# A nanobody against dynein light chain roadblock-type 2

Our target was dynein light chain roadblock-type 2, from Caligus.

Target sequence: MMLVEEMEEKFNRIVSHTRNEDVLGGLIIDEEGSVIKSSLDNKLTETYADFLAELVGSARKLFKNIEDDVTFLRYSTKKFNVMIALDKNFLFIVLTSSYIVASN

Starting nanobody: EVQLVESGGGLVQPGGSLRLSCAASGFDFDFYHMSWVRQAPGKGLEWVSYINAFVGTTNYADSVKGRFTISRDNSKNTLYLQMNSLRAEDTASYYCARIDVFSRLPDVWGQGTLVTVSS

Every structure here, and every shift in binding, came from prediction rather than measurement.

## CDR3 beside target L24, together with CDR2

Let's begin with N59Y/R104Y, numbering residues straight along each chain. Predicted affinity fell steeply against the starting nanobody, our reference. The binder's N59, in CDR2, had made no steady contact, whereas R104, in CDR3, had rested against target L24 and hydrogen-bonded to target S97. With the two tyrosines, the nanobody could not be placed reliably on the target. Losing arginine's long, flexible reach seems the likelier cause, but the changes came together, so we cannot divide the blame.

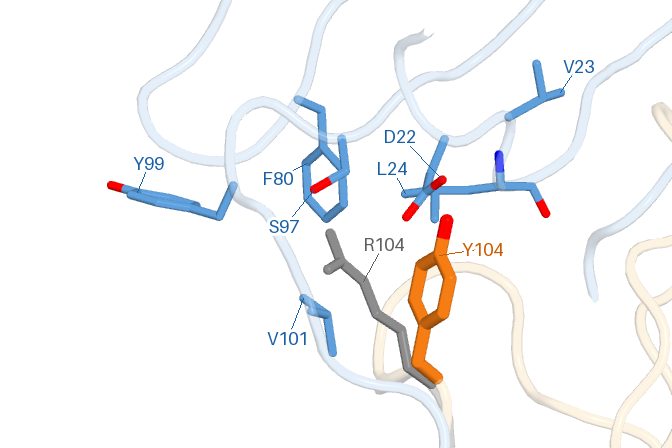
R104Y, overlaid on the earlier design's pose, with the old side chain in gray, the new one in orange and target residues, including D22, L24 and S97, in blue. Throughout, dashed lines are the polar contacts of just the one model drawn; only those that persist from model to model count as bonds in the text.

The next design, Y50R/R104L, was also expected to reduce affinity greatly. The binder's Y50, in CDR2, had no lasting contact to lose. Leucine at 104 could in principle still have met target L24, but its side chain cannot hydrogen-bond to target S97. No trustworthy binding mode emerged, and the new arginine at 50 may have contributed as well.

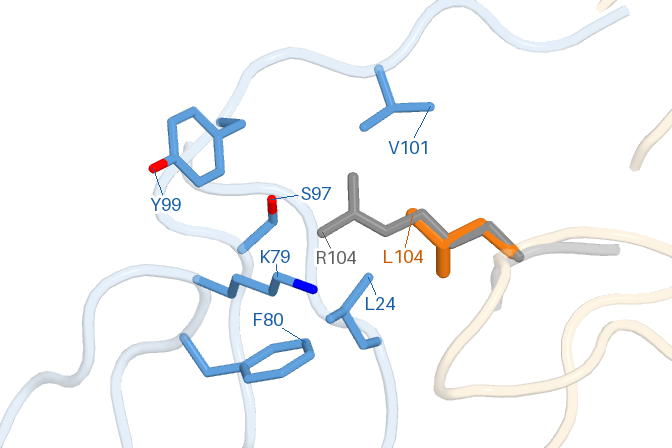
R104L, overlaid on the earlier design's pose, near target L24, F80 and S97.

## CDR1 at the target's strands, CDR3 at its helix

Now to CDR1 and F31W, which left predicted affinity about where it was. The binder's F31 had sat among target F11, G26, I28, K37, S38 and S39, with its backbone hydrogen-bonded to S39. Tryptophan preserved all of that and also reached target L27. Apparently there was room for a larger ring, but the added contact brought no clear benefit, and the reference kept its phenylalanine.

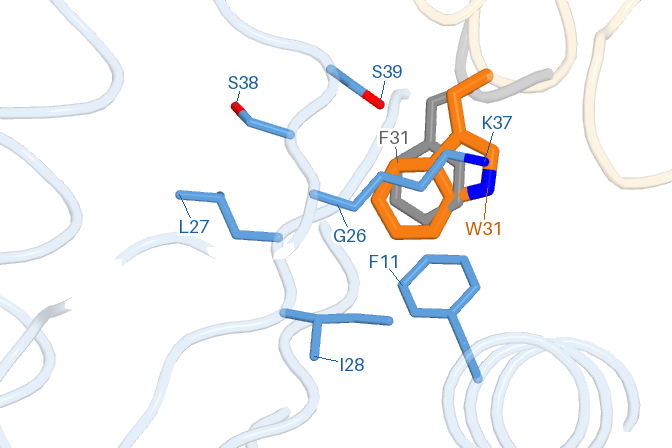
F31W among target F11, G26, L27, I28, K37, S38 and S39.

For F102M, in CDR3, the predicted effect was negative. The binder's F102 had nestled into a hydrophobic patch made of target L40, F80 and the helix residues L44 and Y48. With methionine, the binding geometry became uncertain. Methionine is hydrophobic too, so we might infer that the patch preferred a broad, rigid ring to a thin, flexible chain.

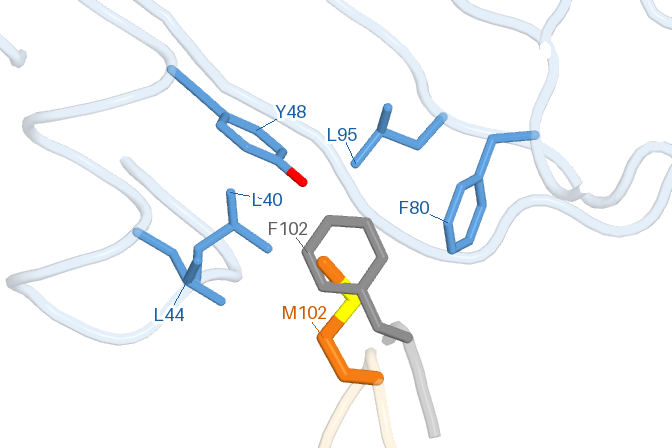
F102M beside target L40, L44, Y48, F80 and L95.

Back in CDR1, D30H was expected to hurt badly. The binder's D30 had leaned on target K37 and formed a salt bridge with it, while lying near the like charge of target E8. The histidine design had no dependable placement. A mostly neutral histidine would ease the repulsion but surrender the salt bridge, which suggests that the attraction to K37 mattered more.

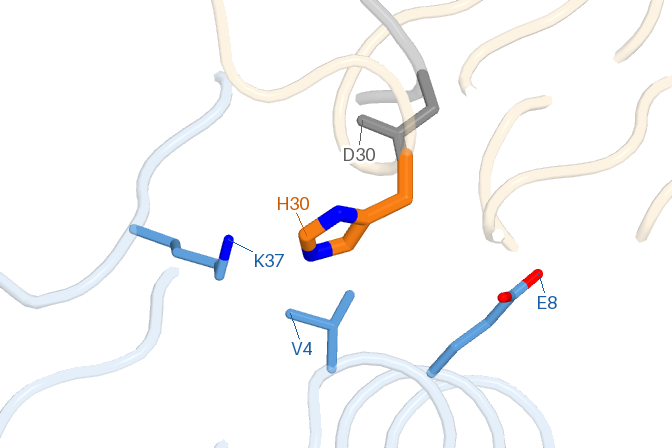
D30H near target V4, E8 and K37.

With F31W/Y32N, both in CDR1, predicted affinity rose, and this design became the reference. The binder's W31 again reached target L27 and kept its backbone hydrogen bond to target S39, though it no longer packed against that serine. The binder's Y32 had touched target S39 and hydrogen-bonded to the backbone of S39 and L40; asparagine retained only the bond to S39. Meanwhile, the binder's D100 came near another acid, target D41.

Those contacts don't explain the gain. Since F31W alone had been neutral, the benefit presumably came from Y32N, either by itself or in partnership with the tryptophan. Both changes were carried forward.

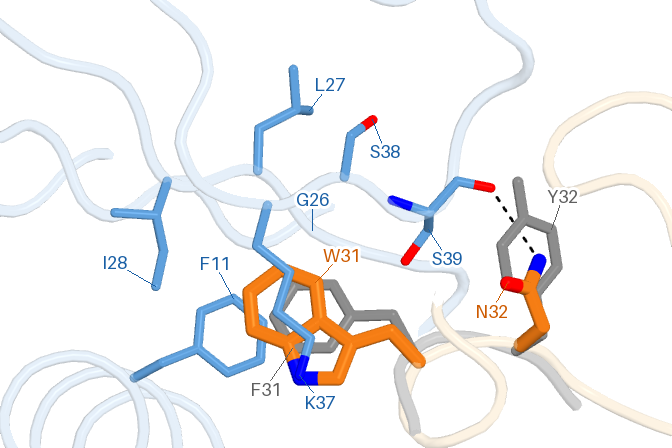
F31W/Y32N with target F11, L27, I28, K37, S38 and S39.

## Around target K37, Y48 and F11

Then came D28W, again in CDR1, which was expected to enhance affinity. The binder's D28 had touched target K37 and hydrogen-bonded to the backbone of target S38. Tryptophan gave up that bond and lay against both residues. Remember that lysine carries a long hydrocarbon stem beneath its charge: a broad ring can cover such a surface, and that may have outweighed the lost polar interaction. W28 joined the reference.

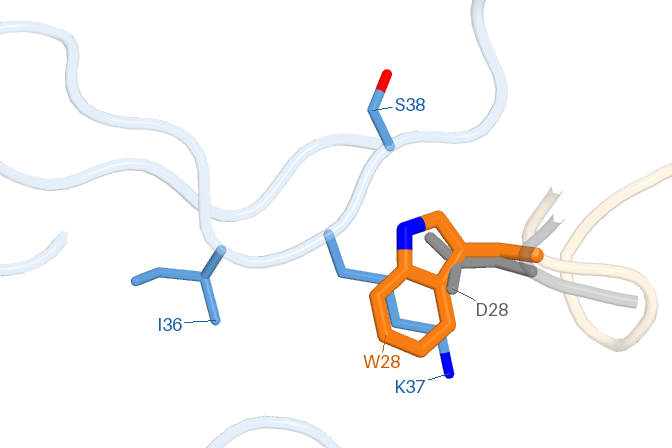
D28W alongside target I36, K37 and S38.

Adding a hydroxyl in CDR3, with F102Y, lowered predicted affinity. The tyrosine still met target L44, Y48 and F80, and even formed a hydrogen bond to Y48, but it lost phenylalanine's contact with target L40. Perhaps accommodating the hydroxyl shifted the ring. A polar group also has to shed water to enter an interface, and a new hydrogen bond need not repay that cost.

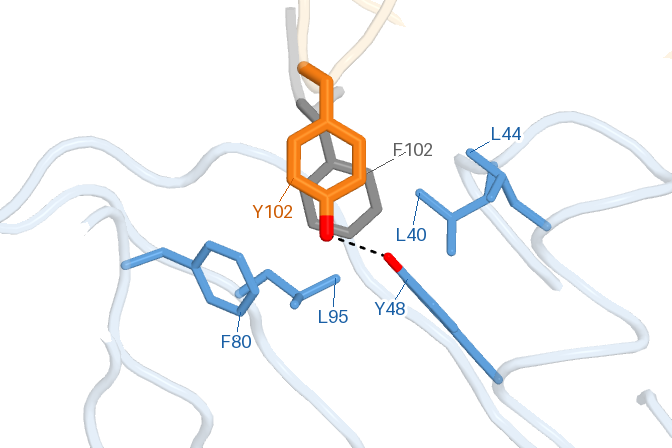
F102Y with target L40, L44, Y48, F80 and L95.

What about W31Y/R104K? The predicted effect was strongly negative. In the reference, the binder's W31 filled its site between target F11, I28 and K37, while R104 lay against target L24 and, in this model, formed a salt bridge with target D22. The new design yielded no convincing complex. Both changes look conservative, one aromatic for another and one positive charge for another, yet together they were not tolerated. Tyrosine's hydroxyl, lysine's shorter reach or both could have been responsible.

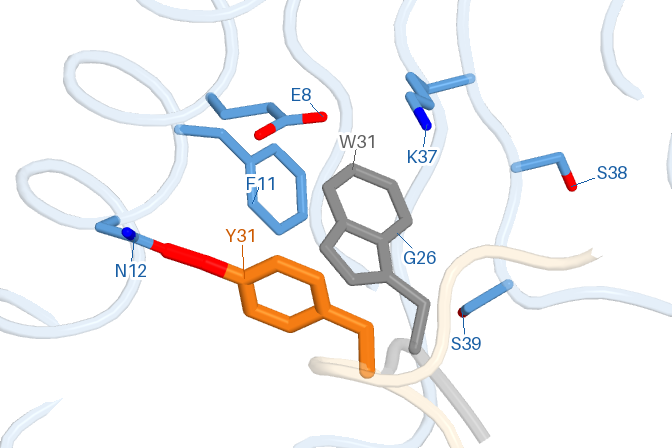
W31Y near target E8, F11, G26, K37 and S39.

W28F made no appreciable difference to predicted affinity. Phenylalanine covered target K37 and S38, just as tryptophan had, so the smaller aromatic face seemed sufficient at this CDR1 position. With nothing gained, the reference kept W28.

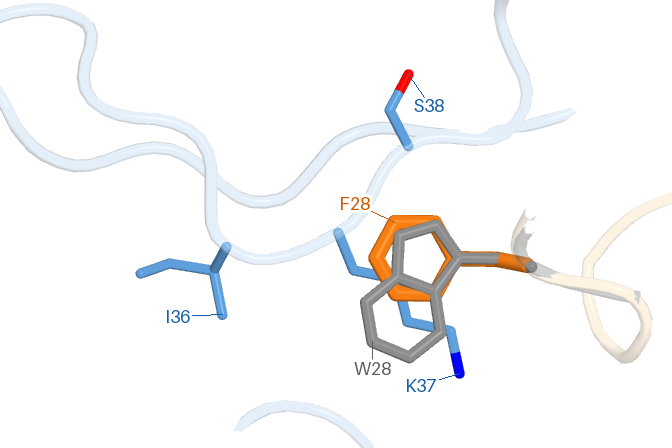
W28F alongside target I36, K37 and S38.

Predicted affinity dropped sharply with W31S. The binder's tryptophan had spanned target F11, G26, L27, I28, K37 and S38, and with serine there was no reliable bound arrangement. Notice that the hydrogen bond to target S39 came from the binder's backbone, so serine could in principle have made it too. The likely problem was the space left by the missing ring.

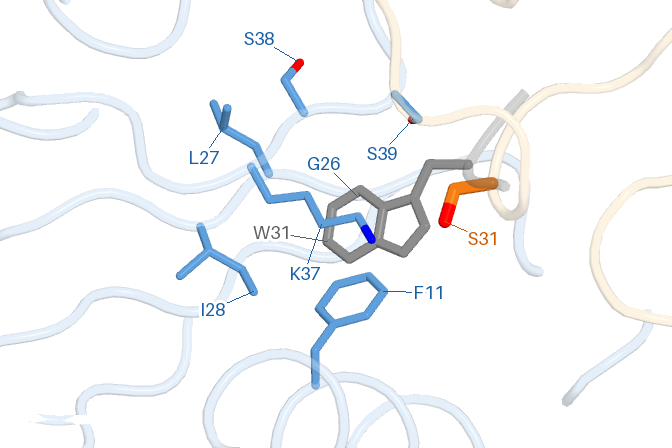
W31S among target F11, G26, L27, I28, K37, S38 and S39.

## CDR2 and CDR1 along target V23 and K37

In CDR2, F54E was expected to reduce affinity by a wide margin. The binder's F54 had pressed against target F11, V23 and G25, a largely nonpolar surface. How the glutamate design would sit was left unresolved. The change probably cost twice over, removing a ring and bringing a charge to a patch with no positive partner for it.

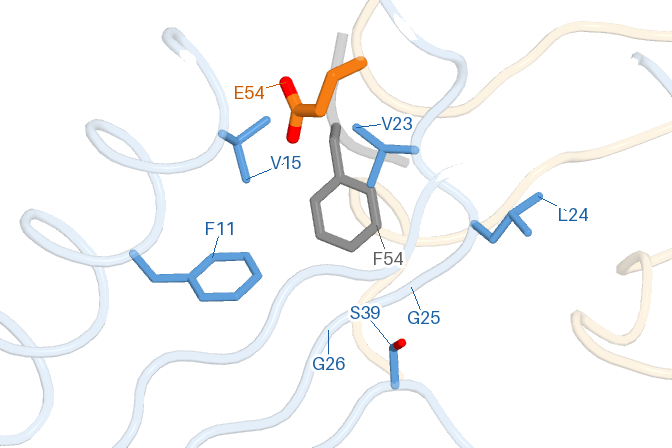
F54E facing target F11, V15, V23 and G25.

Returning to CDR1, W28L had a large negative predicted effect. Leucine stayed in touch with target K37 but lost target S38, which both tryptophan and phenylalanine had covered. Even the original aspartate had engaged S38, through a hydrogen bond. So hydrophobicity alone did not seem enough at binder position 28; reaching S38, preferably with a flat ring, may have been what counted.

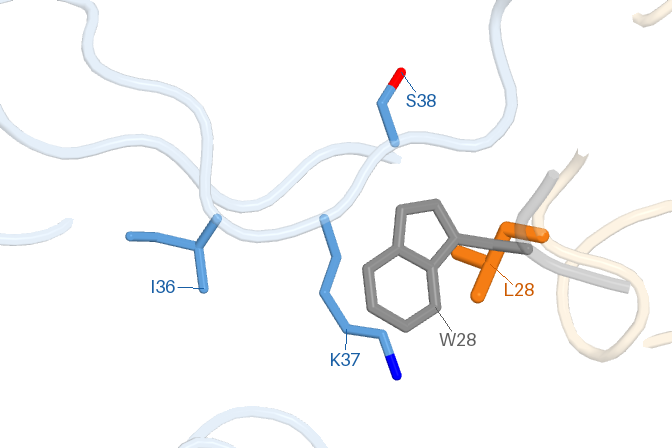
W28L alongside target I36, K37 and S38.

Further along CDR1, H33N was expected to help, and it gave us a new reference. The binder's H33 had hydrogen-bonded to the backbone of target V23 and rested on target L24. Asparagine kept the bond and dropped the L24 contact. The smaller amide may have made that bond with less crowding, though the contacts alone don't account for the improvement.

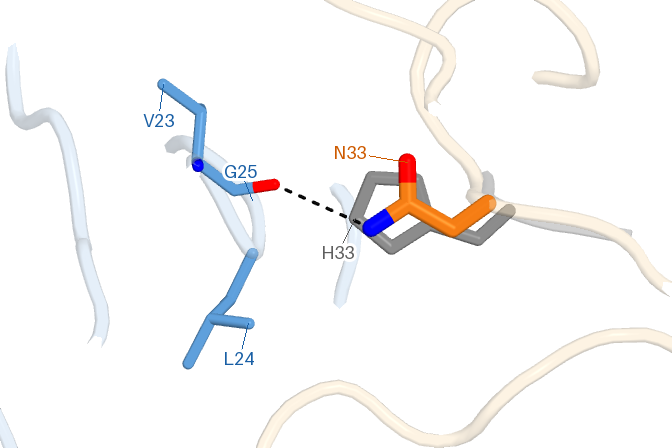
H33N next to target V23, L24 and G25.

## The patches around target Y48 and F11

With F102W, in CDR3, predicted affinity held roughly steady. Tryptophan kept phenylalanine's contacts with target L40, Y48 and F80, and exchanged target L44 for L95. That looked like an even trade, and F102 stayed. Unlike tyrosine, tryptophan held on to L40, which fits the idea that this patch favored a ring able to reach that leucine.

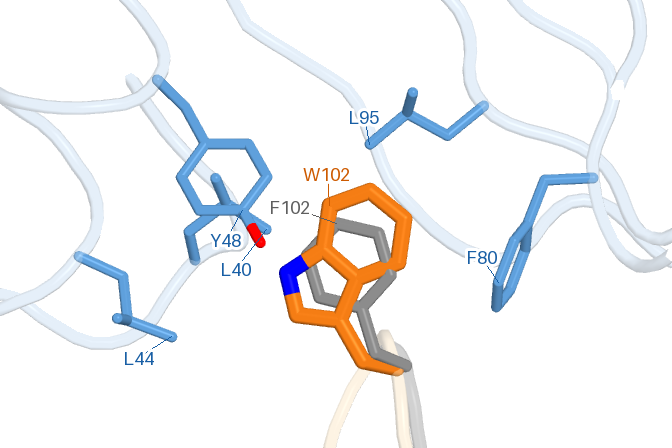
F102W among target L40, L44, Y48, F80 and L95.

The CDR2 change F54Y was expected to hurt. Tyrosine retained the contacts with target F11, V23 and G25, added target V15 and hydrogen-bonded to target S39. Nothing in those contacts explains a loss. One possibility, consistent with the glutamate result, is that burying a polar group here cost more than it returned. The reference kept F54.

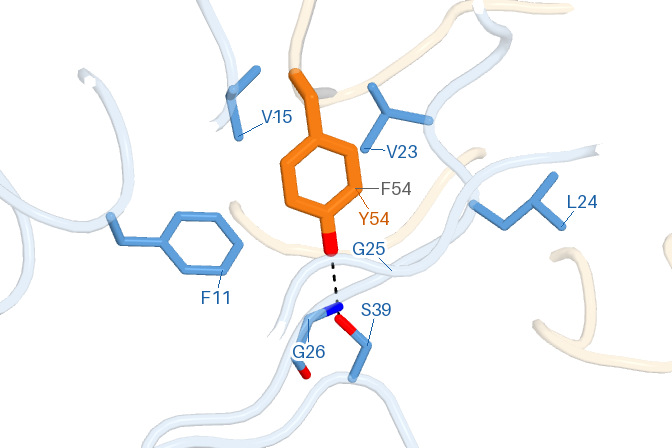
F54Y facing target F11, V15, V23, G25 and S39.

## The interface as a whole

The best design overall was D28W/F31W/Y32N/H33N, with every change in CDR1. Its predicted affinity was far above that of the starting nanobody, and its interface was modelled with confidence.

Final nanobody: EVQLVESGGGLVQPGGSLRLSCAASGFWFDWNNMSWVRQAPGKGLEWVSYINAFVGTTNYADSVKGRFTISRDNSKNTLYLQMNSLRAEDTASYYCARIDVFSRLPDVWGQGTLVTVSS

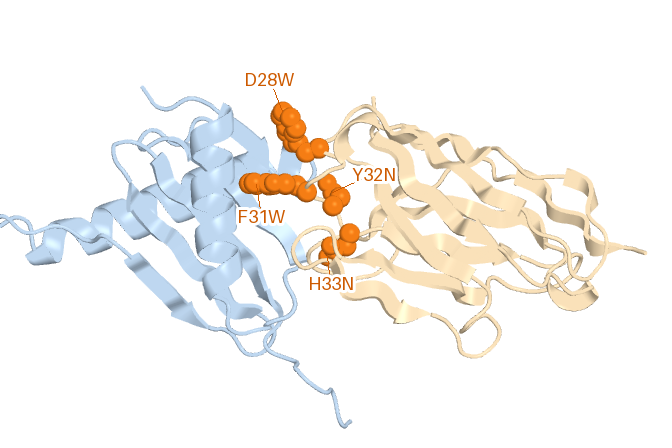
The final complex, with the target in pale blue, the binder in pale orange and the side chains that differ from the start as orange spheres.

So what did this target want from a binder? Above all, the predictions favored well-placed aromatic rings. Tryptophan or phenylalanine suited binder position 28, across target K37 and S38, and position 31, between target F11 and the neighboring strands. Phenylalanine was preferred at binder position 54, over target F11, V23 and G25, while phenylalanine or tryptophan served at 102, against target L40, Y48 and F80. The binder's V101, which was never varied, added packing against target L24, S39 and L40.

Around those rings, the predictions favored particular polar residues: aspartate at binder position 30 for target K37, and asparagine at 33 for the backbone of target V23. Asparagine at 32 was favored alongside W31, although it had no steady contact in the final model. There, the binder's untested N52 hydrogen-bonded to target D22 and the backbone of V23. Arginine at 104, by target L24 and S97, looked worth keeping, with the caution that it was only ever replaced together with another change.

As for what to avoid, the predictions went against swapping a ring for a small, aliphatic or charged side chain, and against giving up the salt bridge to target K37. They also went against tyrosine at binder positions 54 and 102, where a new hydrogen bond appeared and predicted affinity still fell.